# Fitting a minibinder to a helical surface of a urease-associated protein

An aspartate, offering both a negative charge and an accessible backbone, marks one edge of this site on a urease-associated protein from Alcaligenaceae. Beside it lie a short loop and a largely nonpolar helical surface. The binder was an 80-residue minibinder. All structures and binding effects described here were inferred by computation, and none was observed experimentally.

Target sequence: MRKRSWSMALLLSFAACGAQAAASCDDAATQSEINQCAQQAYQAADAELNVAYGKLMARLKDDPQRAEKLRAAQRAWLGFRDAECGFVSAGTAGGTAQPLVTGQCLEQQTRRRVDTLQSYMQCEEGDLSCAVPAQ

Starting binder: DFFDAPPDSPGALYRLTREFQRRYLDLSPRSRRMRRRLQRFLIEDAELAERVAGDPAAREALRRFRRARFRRMVREYLSQ

A model of the two together, with the target as the first chain:
Amino acid sequence: MRKRSWSMALLLSFAACGAQAAASCDDAATQSEINQCAQQAYQAADAELNVAYGKLMARLKDDPQRAEKLRAAQRAWLGFRDAECGFVSAGTAGGTAQPLVTGQCLEQQTRRRVDTLQSYMQCEEGDLSCAVPAQ
Amino acid sequence: DFFDAPPDSPGALYRLTREFQRRYLDLSPRSRRMRRRLQRFLIEDAELAERVAGDPAAREALRRFRRARFRRMVREYLSQ
Repeated sequence: MRKRSWSMALLLSFAACGAQAAASCDDAATQSEINQCAQQAYQAADAELNVAYGKLMARLKDDPQRAEKLRAAQRAWLGFRDAECGFVSAGTAGGTAQPLVTGQCLEQQTRRRVDTLQSYMQCEEGDLSCAVPAQ
Repeated sequence: DFFDAPPDSPGALYRLTREFQRRYLDLSPRSRRMRRRLQRFLIEDAELAERVAGDPAAREALRRFRRARFRRMVREYLSQ
């Protein structure tokens, strides 16, 4: 599992003179720089995911059985994301474009999961099938 | 709108293709094929940009080609 992709982005933000702000993606001119942009976009989506997940788990603090079901679903989804994007990028293995292909796949999958997690908190009133109803 | 914001660099192309995907593409097989085409365009464009980096005339030619190719792909997709 590539759970340390944040570390790679931190290394790529070695443009110590300005972090991501100085390395604006509009100014990217090489495959390596575009790869960095895709990794940064994935990292932003992953941060949004962690926020959404944390909100759900906070709502479930008094419902440990439901919290465990959400944790199991999230763990399975993380495994799916990594496997899917490994498959999607397999044709670029060893090539300079692999980080772009992988990063865009990861971002897309992660943003969809954010939308799904957020939808669990936006149930209609009286919806007995609501996964995480408001208090 | 996309025709008025030309992709003058590989980075501008990355931003414009990402925005196009967010705005116009969904989960359908057609959208998935378009995402693949745009991704291939990004890879090819970055490769060409590196090859012509030392040649101002070739850089300008690539910039015009990039603009024309992006415009054509977007127009073809939206007209269907």

The binder's first helix and the loop before it ran past that aspartate, target D26, while its second helix stretched from target Q108 across L100 to T30. Each candidate was made from, and compared with, the best design so far, called the template. All replacements were in the binder.

## 1. Positions 15, 35, 42 and 49

The first candidate combined R15->Q, R35->N, L42->A and A49->S, and predicted binding was sharply reduced. No reliable complex emerged. In the template, R15 formed a salt bridge with target D26, while R35 and L42 rested on target Q108 and L100, and A49 grazed target A29. The loss could not be assigned to any one replacement.

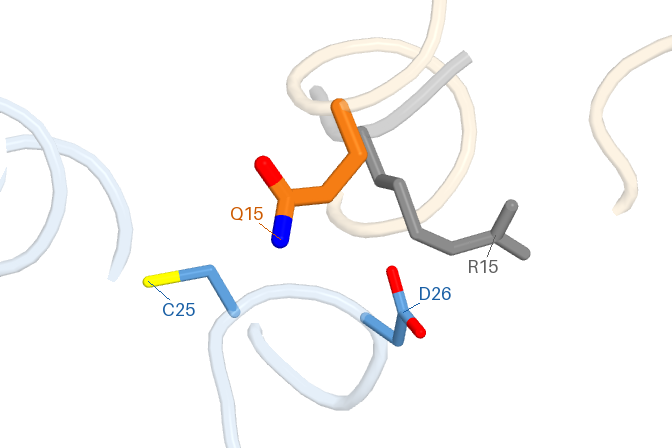
R15->Q near target C25 and D26, with the old side chain gray, the new one orange and target residues blue. Each close-up shows one of several predicted models, with close polar atoms joined by dashes; the text follows the consensus of the predictions, so the two can differ.

## 2. Position 15

R15->H, in the first helix, was disfavored by the calculation. Histidine packed against target C25 and D26 and hydrogen-bonded to the latter, including its backbone, but the salt bridge was gone. These new contacts looked reasonable, so a shorter, stiffer side chain may simply have suited the position less well.

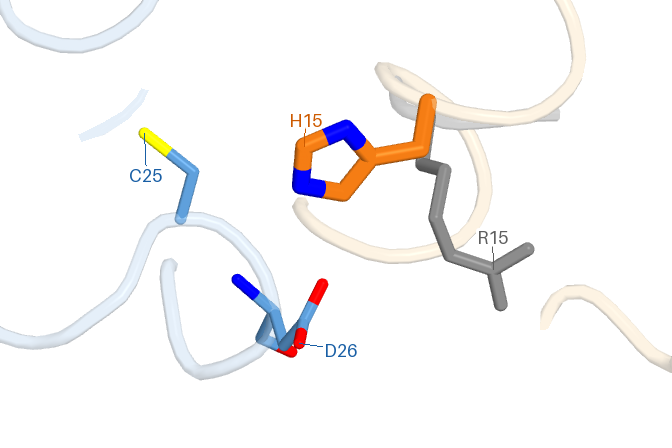
R15->H beside target C25 and D26.

## 3. Position 49

With A49->L in the second helix, predicted binding fell steeply. Like alanine, leucine only brushed target A29, but the neighboring contacts shifted. Binder S9 and G11 lost their hydrogen bonds to the backbone of target D26 and A28, P10 left target A29, and binder A12 bonded to D26 instead. The extra bulk probably displaced the start of the first helix.

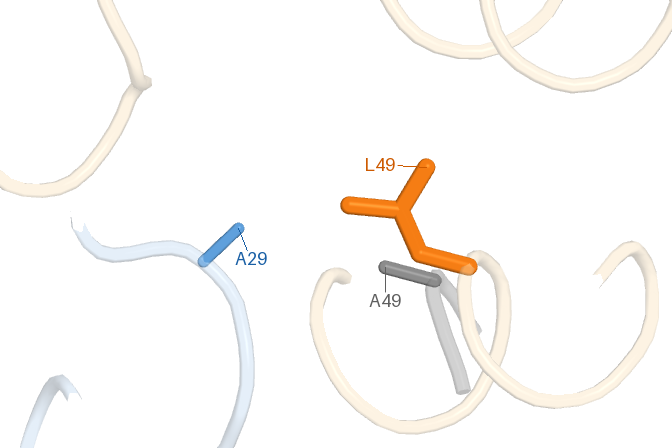
A49->L next to target A29.

## 4. Positions 18, 26, 46 and 50

The calculation strongly disfavored R18->Y, D26->V, A46->S and E50->Y together, and could not place the binder with confidence. Tyrosine could not reproduce the salt bridge from R18 to target E107. Binder A46 and E50 had rested on target Q31 and T30, whereas the binder's own D26 had no stable contact. Their separate effects remained unknown.

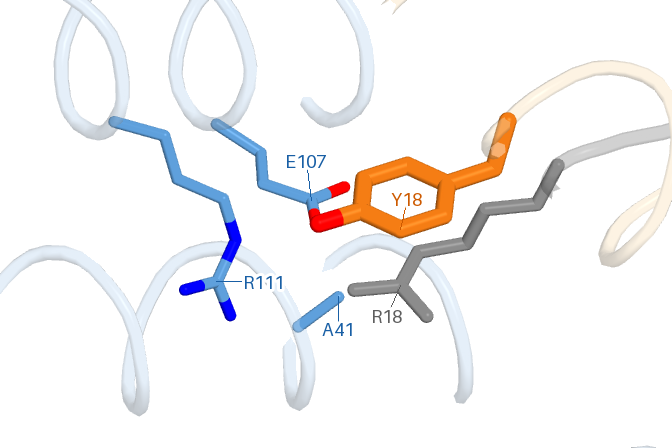
R18->Y with target A41, E107 and R111.

## 5. Position 39

Q39->F, in the second helix, greatly reduced predicted binding and left no dependable binding mode. Glutamine had packed on target V101 and hydrogen-bonded to target Q104. A phenyl ring cannot supply that bond, and may also have been too broad for the space.

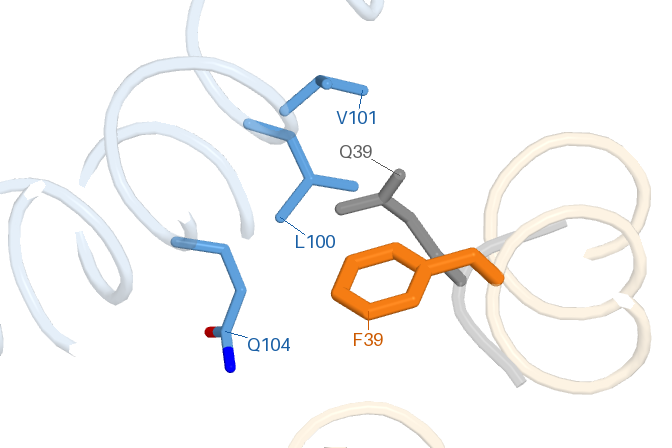
Q39->F among target L100, V101 and Q104.

## 6. Position 12

Predicted binding was essentially unchanged by A12->G in the first helix. Alanine had skimmed target C25 and D26, and glycine skimmed only D26. Binder R15 also lost its packing on that aspartate. The methyl group apparently contributed little, and the template kept alanine.

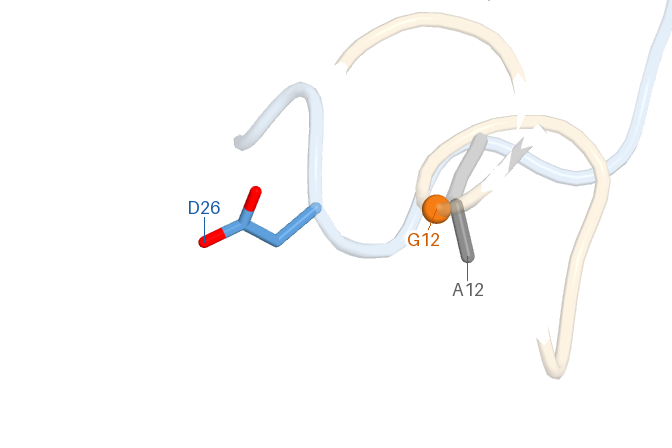
A12->G near target D26.

## 7. Positions 11, 35, 42 and 49

G11->R, R35->L, L42->Y and A49->I came next, and were heavily disfavored by the calculation. The complex could not be modelled convincingly. Binder G11 had approached target A28 closely enough for a backbone-to-backbone hydrogen bond, perhaps leaving no room for arginine. Added bulk at binder positions 42 and 49 was another possible cause.

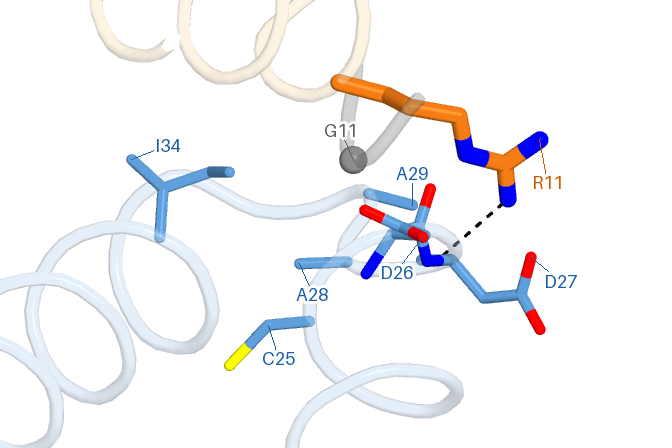
G11->R against target residues C25 to A29 and I34.

## 8. Position 50

E50->H, in the second helix, reduced predicted binding. Glutamate had lain against target T30, but histidine found no lasting partner, and binder A46 lost its packing on target Q31. The ring seemed less able than a flexible glutamate to keep this end of the helix seated.

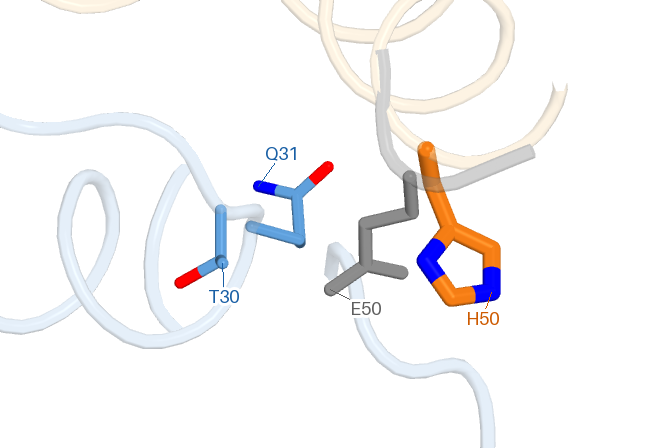
E50->H beside target T30 and Q31.

## 9. Positions 9, 26, 39 and 43

For S9->H, D26->E, Q39->V and I43->Q, predicted binding dropped a long way. No trustworthy arrangement was found. Three of these positions had engaged the target: S9 at the backbone of D26, Q39 at V101 and Q104, and I43 at A97. Valine removed a hydrogen-bonding group and glutamine put polarity on a nonpolar patch, but neither was tested in isolation here.

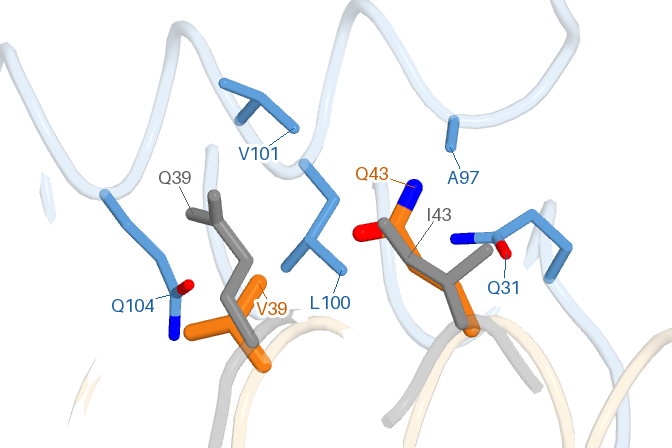
I43->Q and Q39->V, laid onto the template's pose, with target Q31, A97, L100, V101 and Q104.

## 10. Position 43

The calculation strongly disfavored I43->M in the second helix. Methionine kept the packing on target A97 and added L100, while binder R15 lost its packing on target D26. These contacts did not explain so large a loss, although isoleucine's compact, branched shape may have mattered.

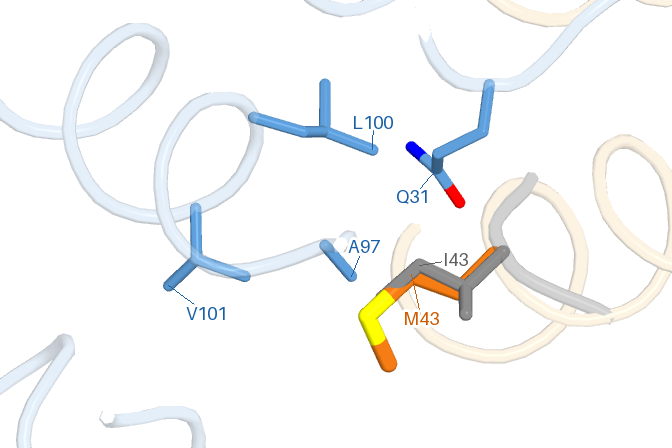
I43->M with target Q31, A97, L100 and V101.

## 11. Position 43

Predicted binding was much reduced by I43->N, which gave no credible complex. Asparagine offered a polar amide where isoleucine had covered the methyl group of target A97. Taken with the methionine result, this suggested that the position needed both nonpolar character and a particular shape.

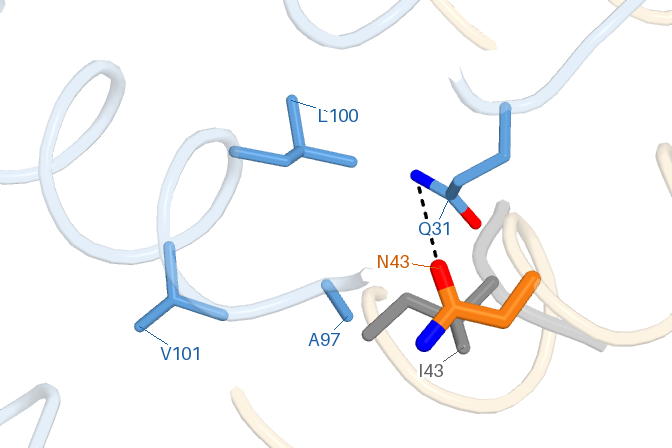
I43->N with target Q31, A97, L100 and V101.

## 12. Position 50

E50->W was severely disfavored by the calculation. The binder's position became uncertain, so no new contacts could be read. As with histidine, a rigid ring had replaced the flexible acid lying on target T30, and the larger indole may have been harder still to accommodate.

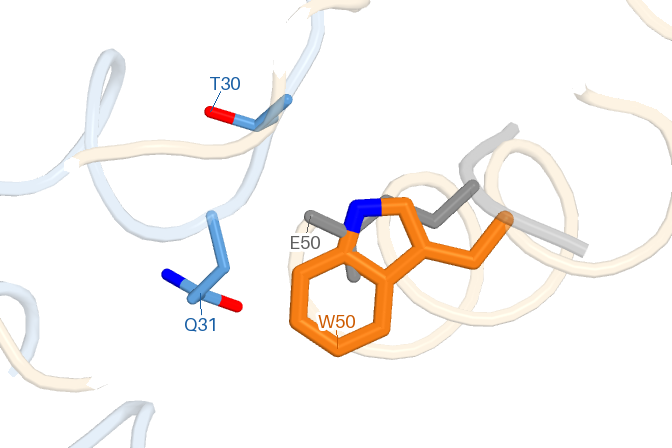
E50->W, laid onto the template's pose, near target T30 and Q31.

## 13. Position 14

Y14->F, in the first helix, improved predicted binding. Tyrosine had packed on target I34, C37 and A38 and hydrogen-bonded to the backbone of C37. Phenylalanine gave up that bond, kept the packing and reached target L100 as well. Without the hydroxyl, the ring probably settled better into this hydrophobic patch. This candidate became the template.

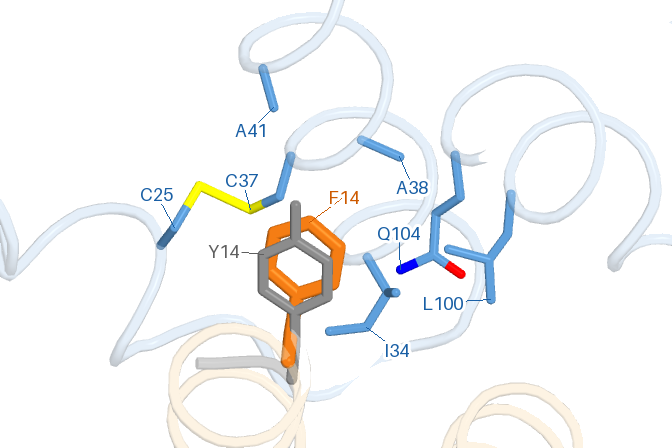
Y14->F among target C25, I34, C37, A38, A41, L100 and Q104.

## 14. Position 15

On the new template, R15->M left predicted binding about the same. Methionine lost the salt bridge and made only glancing contact with target C25 and D26. The charge was therefore apparently dispensable here, and length and flexibility might explain why methionine was tolerated when histidine had not been. Arginine was retained.

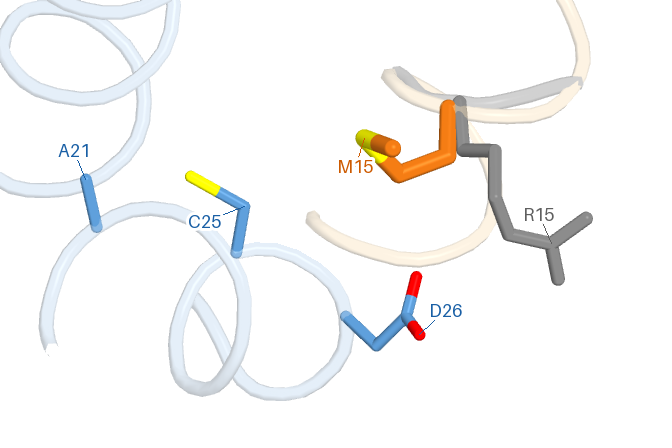
R15->M near target A21, C25 and D26.

## 15. Position 39

A large reduction in predicted binding followed Q39->I. Isoleucine scarcely reached target V101 and Q104, and the hydrogen bond disappeared. Binder L42 gained packing on target I34 and L100, but P10 lost target I34, L27 lost target R112, and E50 lost a hydrogen bond to the backbone of target Q31. As with phenylalanine, glutamine's reach and polar tip seemed to be missed.

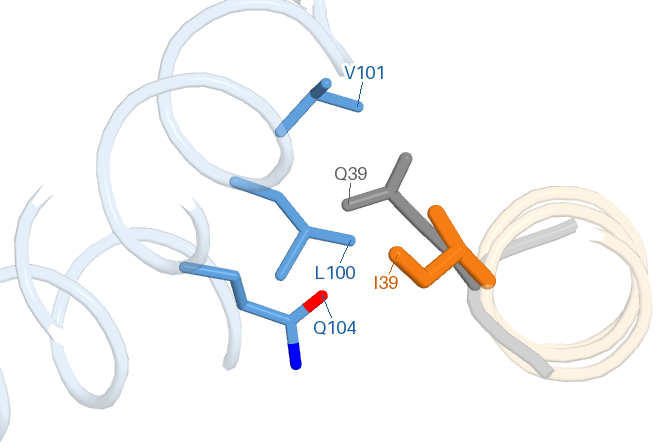
Q39->I with target L100, V101 and Q104.

## 16. Position 46

The calculation favored A46->T in the second helix. Alanine had packed on target Q31, and threonine covered T30 too, plausibly filling a small gap. Binder L42 gained packing on target I34 and L100 while P10 lost I34, but those shifts had also accompanied Q39->I and were unlikely to explain the gain alone. Threonine was carried forward.

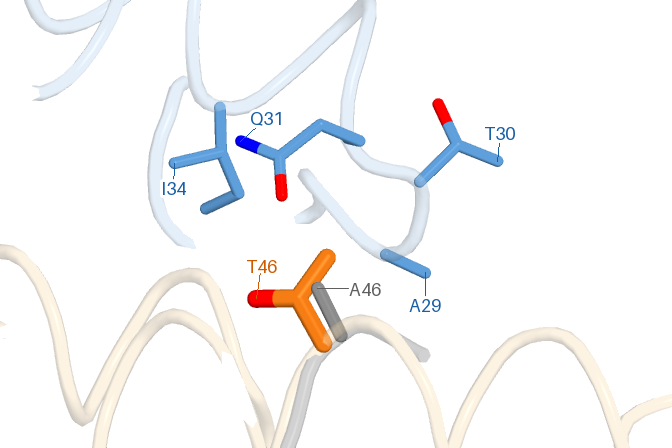
A46->T beside target A29, T30, Q31 and I34.

## 17. Positions 9, 27, 47 and 62

Together, S9->T, L27->G, E47->A and L62->A improved predicted binding. Threonine preserved serine's hydrogen bond to the backbone of target D26. Glycine, in a loop, gave up leucine's packing on target R112, and binder E50 lost its bond to the backbone of target Q31. Positions 47 and 62, in the second and third helices, had no persistent target contact before or after. The contacts did not account for the gain, and no single replacement could be credited. All four were kept.

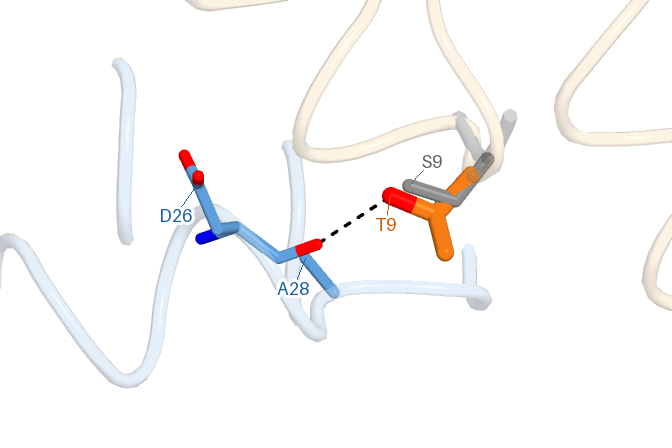
S9->T near target D26 and A28.

## What this target wants from a binder

The last candidate was the best overall, carrying S9->T, Y14->F, L27->G, A46->T, E47->A and L62->A. Its predicted binding was greatly improved over the start, and its interface was modelled with confidence.

Final binder: DFFDAPPDTPGALFRLTREFQRRYLDGSPRSRRMRRRLQRFLIEDTALAERVAGDPAAREAARRFRRARFRRMVREYLSQ

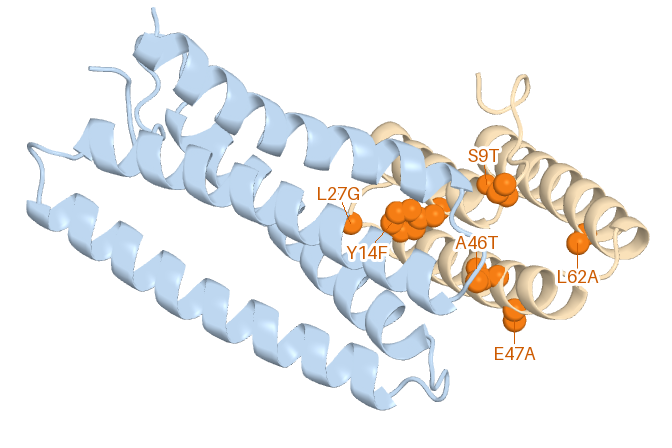
The final complex, with the target pale blue, the binder pale orange and side chains that differ from the start as orange spheres.

The predictions favored a nonpolar center, with binder F14 on target C37, A38 and L100, L42 on target I34 and L100, and I43 on target A97 and L100. Around it, they favored glutamine at binder position 39 to bond with target Q104, and threonine at 46 and glutamate at 50 against target T30.

The best model also held the backbone of target D26 and A28 through a small hydroxyl residue at binder position 9 and glycine at 11. Binder R18 paired with target E107 and R35 rested on target Q108, though none of these four positions was tested alone. Binder position 15 accepted a long, flexible side chain, charged or not.

The calculations argued against histidine at binder position 15, hydrophobic replacements at 39, methionine or asparagine at 43, added bulk at 49 and rings at 50. Where a single replacement helped, it was a small adjustment to a side chain already in contact.